The site on integrase regulator R from Pseudomonas mixes charged arginines, exposed hydrophobic side chains and stretches of backbone. A binder has to cover the greasy parts without leaving polar groups stranded. Every structure and binding effect here is a model prediction, and experiments could disagree.

Target sequence: MAQLMGTQAAIMALPPLSLLGIRLVLQNTGAGTTFLRWRTQDFSRMGALVWERLMRNPRLPPDLRTALFQLECNRIALNLQMSVLHSLQRQALDCSHKMANAEGVLRQSPSGTETSP

Starting nanobody: QVQLVESGGGLVQAGDSLRLSCAASGRTSDNYDMGWFRQALGKEREFVAVIFVAQGETYYTDSVKGRFTISRDNAKNTVYLQMNSLKPEDTAVYYCARLRGEDDINLKAPRGYDYWGQGTQVTVSS

Structure prediction before any mutation:
Amino acid sequence: MAQLMGTQAAIMALPPLSLLGIRLVLQNTGAGTTFLRWRTQDFSRMGALVWERLMRNPRLPPDLRTALFQLECNRIALNLQMSVLHSLQRQALDCSHKMANAEGVLRQSPSGTETSP
Amino acid sequence: QVQLVESGGGLVQAGDSLRLSCAASGRTSDNYDMGWFRQALGKEREFVAVIFVAQGETYYTDSVKGRFTISRDNAKNTVYLQMNSLKPEDTAVYYCARLRGEDDINLKAPRGYDYWGQGTQVTVSS
Repeated sequence: MAQLMGTQAAIMALPPLSLLGIRLVLQNTGAGTTFLRWRTQDFSRMGALVWERLMRNPRLPPDLRTALFQLECNRIALNLQMSVLHSLQRQALDCSHKMANAEGVLRQSPSGTETSP
Repeated sequence: QVQLVESGGGLVQAGDSLRLSCAASGRTSDNYDMGWFRQALGKEREFVAVIFVAQGETYYTDSVKGRFTISRDNAKNTVYLQMNSLKPEDTAVYYCARLRGEDDINLKAPRGYDYWGQGTQVTVSS
């Protein structure tokens, strides 16, 4: 996953795409998830509107428009996959925590109810 | 749940250097992308610098470019602002802040950031 996301950012950083004044970057979130995100090269704006504004430019060459569309599709798909993986990881950790707590309750039960494996 | 605590502020003379630190408490939220803002008396908070930790990329407002350096120690979960060649105009309360993960933000505006420290005073005498 991280290598595929890095590849999208690298493609955007190469000529002729790099000349369009926007970049595709990796951003770390507070939840430990990494996302692909559009950013202006001058660091003024981030978000999908950065991409949309460029796509609405009538002077954008057709080949570059197609490449930018593909990059946006890849960004959406990879970000969704990262979000699903993060949710699965969080749920697995929560399950492990609940099982450990339940085991702790069993181990502290009155002697008449304690069981050995 | 993240709390940010700035430190390293103080009173210095023009031309001096000072290093600010921003420590994040709450160990479950490592490796945030972070920025520094400052607020002079009677003015609004203004953007100073931002760091994107995944690629190590940095950006600075024009008035501090070449004098200030933002950096991060990932092991300590701490972001630094090295301030060299300080001027009286740099006098302000300095805040660190976490960059929002939400779409469509202005990186140079306070609304682009969702957790803020309490601030540390930097005073540069002439």

Numbering runs sequentially along each chain rather than by an antibody scheme. Residues belong to the nanobody unless marked as the target's. The reference is the best design so far, initially the starting one.

## Variant 1: Y59I

Y59, in CDR2, rests against target D42 and F43. Y59I is predicted to weaken binding sharply. No reliable pose emerges, perhaps because isoleucine cannot replace a flat ring against F43.

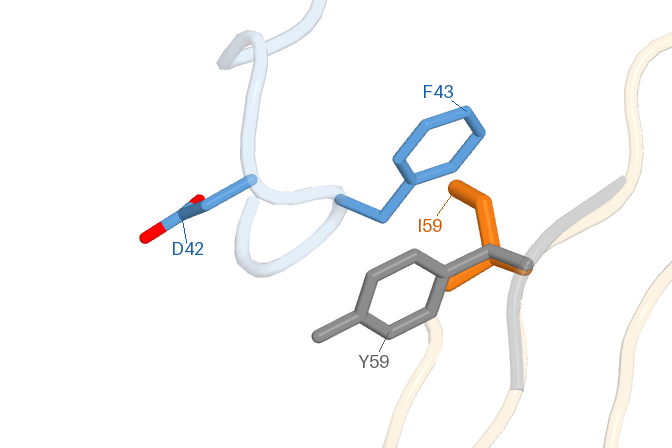
Y59I overlaid on the earlier pose near target D42 and F43, with the old side chain gray, the new one orange and target residues blue. Throughout, dashed lines are the polar contacts of just the one model drawn; the text follows the consensus of the predictions, so the two can differ.

## Variant 2: D30H, E102T

D30 in CDR1 grazes target T29, and E102 in CDR3 grazes target R37. The pair outperforms the reference in the prediction and is carried forward. H30 settles against target G32, T102 stays peripheral, and the G101 backbone gains a hydrogen bond to target R37, which I105 stops touching. Either change could be responsible.

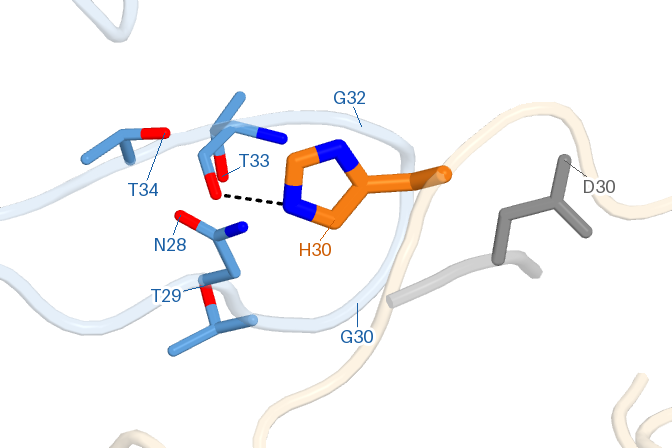
D30H beside target N28, T29, G30 and G32.

## Variant 3: N106D

N106, in CDR3, lies at the edge of target S44 and R45. N106D seems to help modelled binding and joins the reference. The aspartate still makes only glancing contact, and L107 loses its packing on target R45. Attraction to that arginine is a plausible explanation, though no salt bridge appears in this structure.

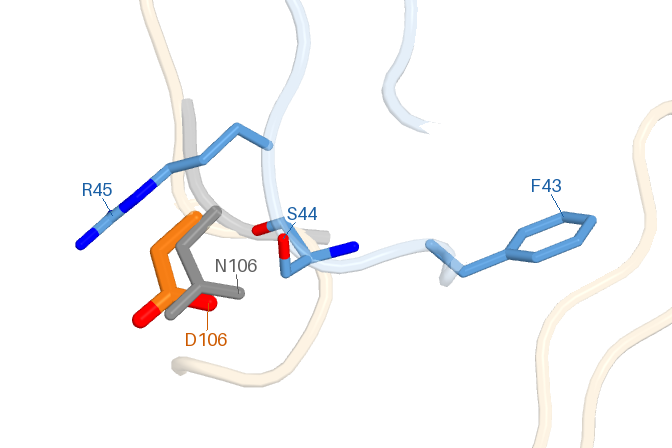
N106D near target S44 and R45.

## Variant 4: G101Q, K108R

In CDR3, G101 bonds to target R37 through its backbone, while K108 brushes target D42, F43 and S44. With both changes, predicted binding strengthens, and both are kept.

Q101 retains the R37 bond, packs on target Q27 and hydrogen-bonds to the backbone of target N28 and G30. R108 bonds to the backbone of target D42 and F43 and lies against S44. D33 and A54 also engage target Q27, while H30 and N31 lose contacts. Both new side chains probably help by satisfying exposed backbone, but their shares cannot be separated.

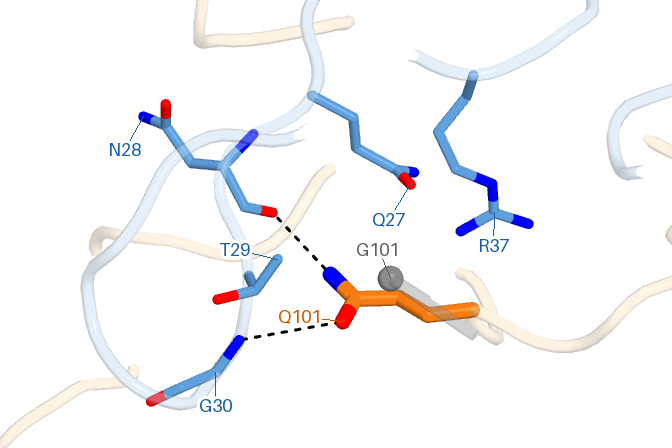
G101Q among target Q27, N28, G30 and R37.

## Variant 5: R108N, R111D

R108 holds the backbone of target D42 and F43, and R111 sits near the like-charged target R45. Carrying R108N and R111D, the binder is expected to attach far less firmly. It has no dependable pose. Asparagine may be too short for R108's bonds, outweighing any relief of repulsion.

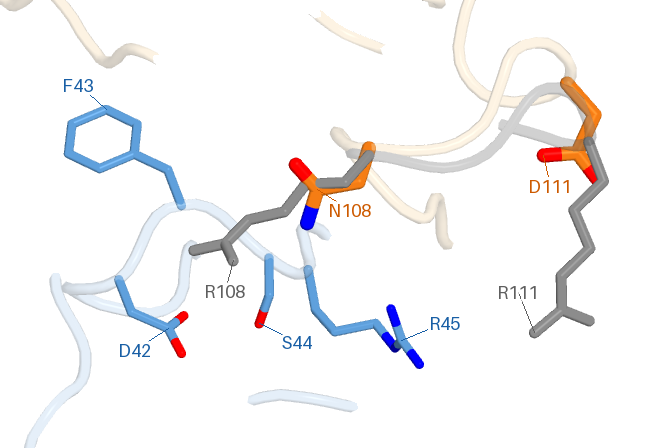
R108N and R111D by target D42, F43, S44 and R45.

## Variant 6: I105L

I105, in CDR3, packs on target M46 and pairs with it backbone to backbone. I105L weakens predicted binding. Leucine keeps both interactions, but contacts shift elsewhere, including loss of D103's backbone bond to target A48. Isoleucine's branching may hold the loop in a better shape.

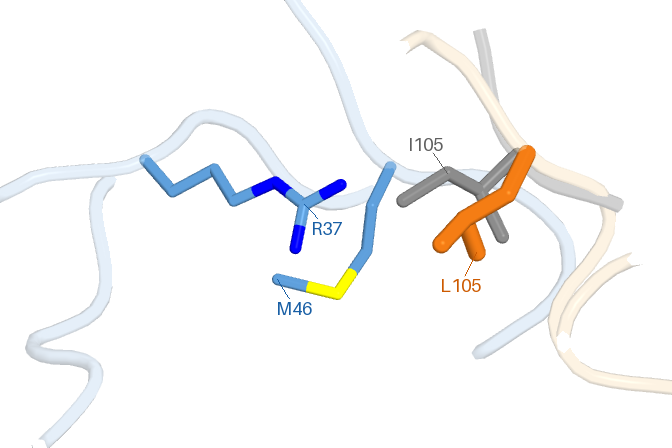
I105L near target R37 and M46.

## Variant 7: T58I, Y59D

T58 just reaches target F43, and Y59 packs on it. This pair underperforms the reference in the prediction. Both new residues keep those contacts, but A54 and Q55 let go of target Q27 and L26. Aspartate is probably a poor partner for a phenyl ring, although the contacts do not explain why the loss is milder than with Y59I.

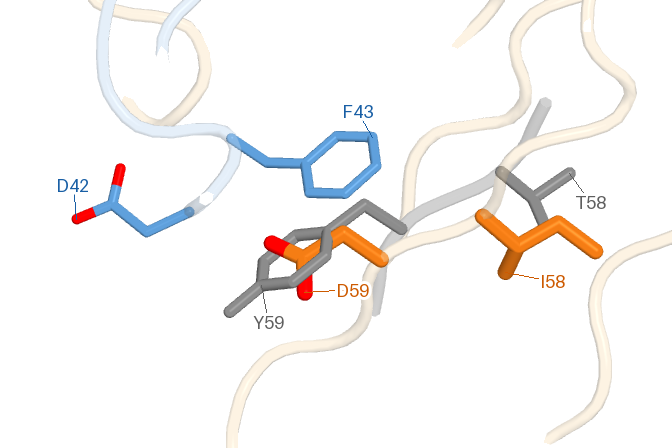
Y59D and T58I beside target D42 and F43.

## Variant 8: Q101G, I105E

Q101 links target Q27, N28, G30 and R37, while I105 covers target M46. Q101G with I105E appears to hurt modelled binding badly. No trustworthy pose results. Removing glutamine's bonds and putting a charge against methionine could each be costly.

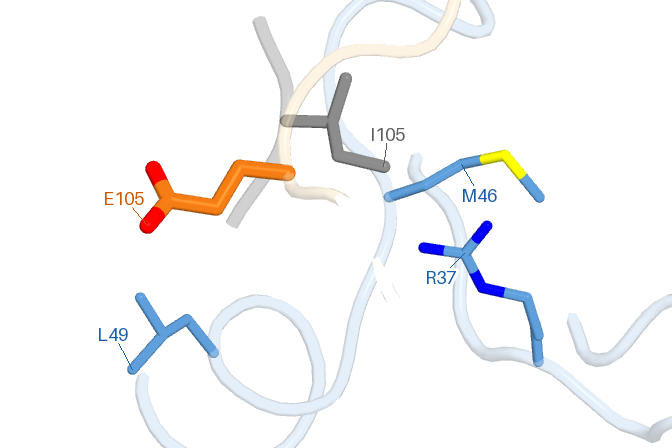
I105E near target R37, M46 and L49.

## Variant 9: E57D, L99Y

E57 in CDR2 forms a salt bridge with target R39, and L99 in CDR3 skims target Q27. With these changes, computed binding weakens greatly. The pose is uncertain, so one can only guess that aspartate falls short of R39 or that tyrosine crowds the loop.

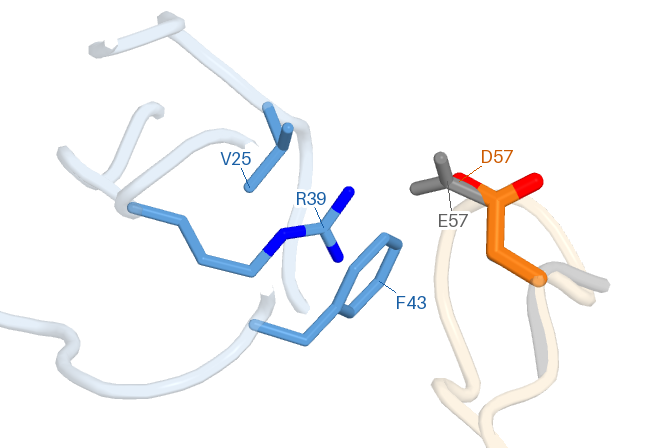
E57D overlaid on the earlier pose near target R39 and F43.

## Variant 10: D104E, R111Y

In the reference, D104 forms salt bridges with target R45 and R53 and packs on L49, while R111 is near target R45. With D104E and R111Y, the binder is expected to hold much less firmly.

E104 loses both bridges and bonds instead to the backbone of target A48 and L49, where D103 loses its pairing. Y111 finds no lasting partner. The extra methylene likely misplaces the carboxylate, though R111Y may contribute.

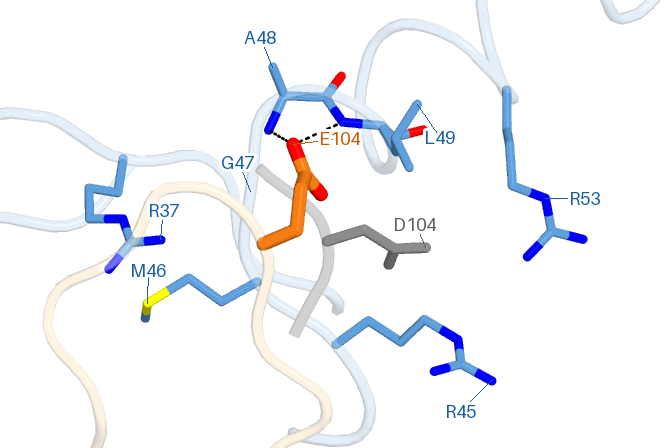
D104E among target R45, A48, L49 and R53.

## Variant 11: R27E, D106Q

R27 in CDR1 has no stable contact, whereas D106 by now forms a salt bridge with target R45. The pair lowers predicted affinity. E27 remains unengaged and Q106 merely leans on R45. R108 gains a bridge to target D42, but D104 loses its bridge to target R53. Losing the charge at 106 is the likelier cause.

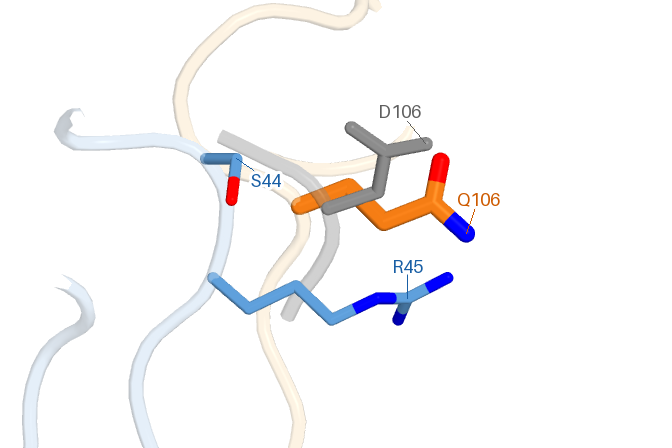
D106Q beside target S44 and R45.

## Variant 12: Y59M

Y59 lies against target F43. Y59M falls far behind the reference in the prediction. Methionine still touches F43, and A54 loses target Q27. That explains little of so large a drop, but all the replacements at 59 suggest that the tyrosine ring matters.

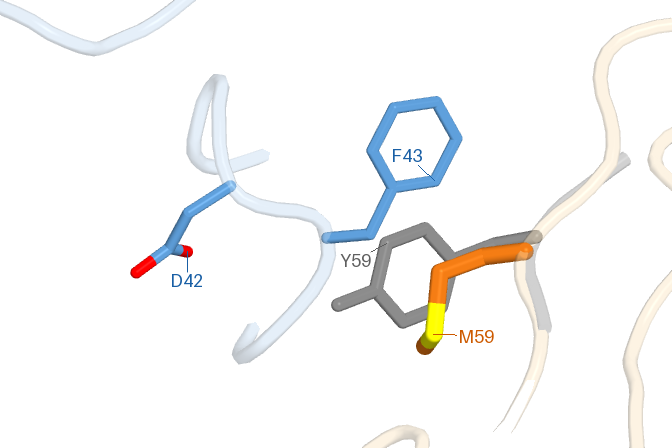
Y59M near target D42 and F43.

## Variant 13: I105D

I105 supplies both packing and backbone pairing at target M46. I105D looks very damaging to modelled binding. No convincing pose forms, probably because a carboxylate is costly to bury against methionine, which also fits the I105E variant.

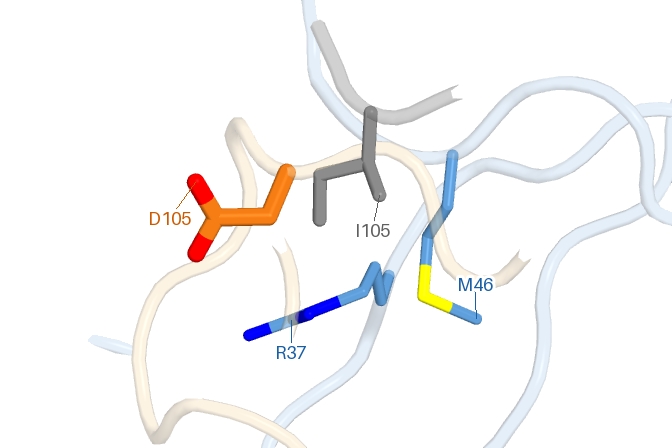
I105D near target R37 and M46.

## Variant 14: F52D, D106M

F52 in CDR2 packs on target R39, F43 and M46, and D106 pairs with target R45. With both replaced, predicted binding weakens substantially. D52 gains a salt bridge to R39 and still touches F43 but leaves M46, while M106 only packs on R45. The new bridge apparently cannot repay the loss of both aromatic cover and the old bridge.

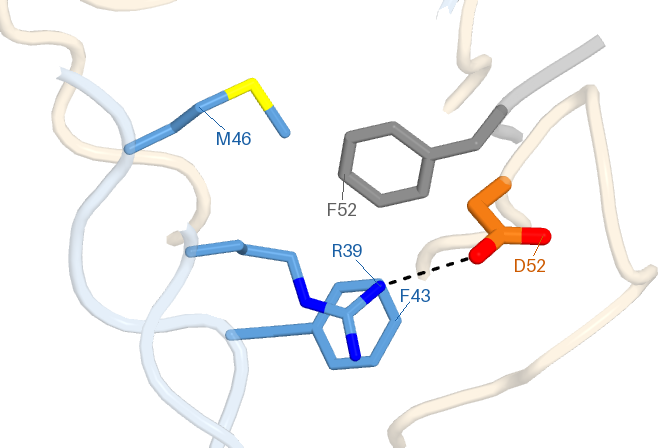
F52D among target R39, F43 and M46.

## Variant 15: D106E, R108H

D106 bridges to target R45, and R108 bonds to the backbone of target D42 and F43. Carrying D106E and R108H, the binder is expected to attach less firmly. E106 hardly reaches R45, and H108 keeps only the F43 bond. Side-chain geometry probably matters here as well as charge.

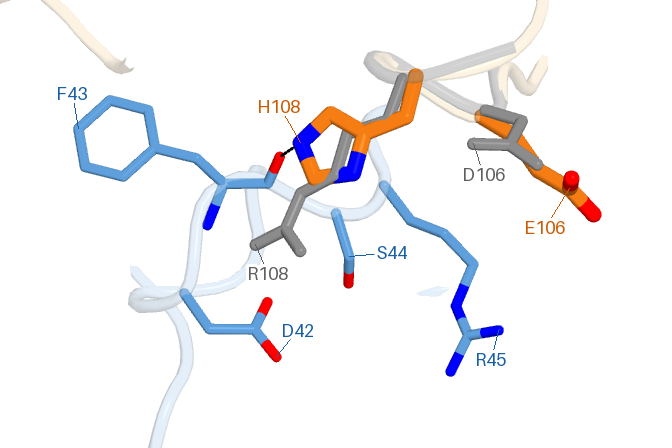
R108H and D106E by target D42, F43, S44 and R45.

## Variant 16: D33Y

D33, in CDR1, hydrogen-bonds to target Q27. D33Y severely weakens predicted binding. No credible pose remains, suggesting that a bulky ring cannot fit where the small polar group sits.

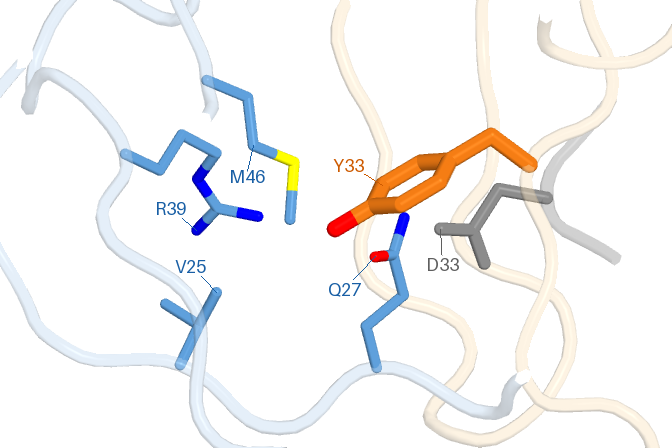
D33Y overlaid on the earlier pose near target V25, Q27, R39 and M46.

## What the target wants

The best design is variant 4, carrying D30H, G101Q, E102T, N106D and K108R. It has a confidently modelled interface and is predicted to bind far better than the start.

Final sequence: QVQLVESGGGLVQAGDSLRLSCAASGRTSHNYDMGWFRQALGKEREFVAVIFVAQGETYYTDSVKGRFTISRDNAKNTVYLQMNSLKPEDTAVYYCARLRQTDDIDLRAPRGYDYWGQGTQVTVSS

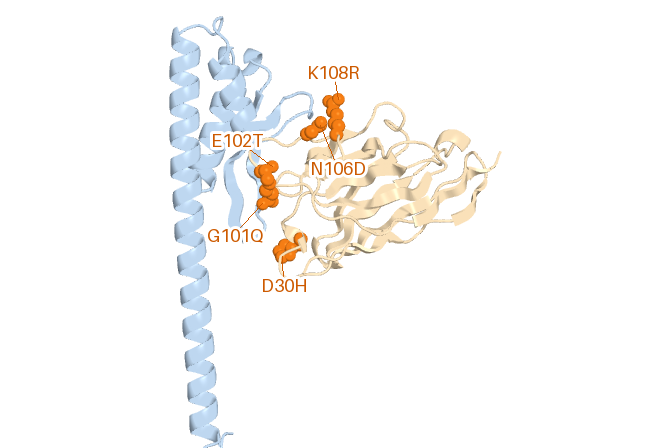
The final complex, with the target pale blue, the binder pale orange and changed side chains as orange spheres.

The predictions favor a hydrophobic core over target F43 and M46, with aromatic F52 and Y59, branched I105, and L107, which is never varied. CDR3 also pairs its backbone with the target's at S44, M46, A48 and L49.

Around that core, they favor acids of the appropriate length: E57 for target R39, D104 for target R45 and R53, and D106 for R45. Long hydrogen-bond donors, Q101 and R108, reach exposed target backbone, and small, polar D33 meets target Q27. Much of this evidence comes from paired changes, so individual contributions are less certain.

The predictions argue against charge at 105, bulk at 33 and loss of the rings at 52 and 59. Even conservative swaps deserve caution, since every variant exchanging isoleucine for leucine, or aspartate and glutamate for each other, fares worse.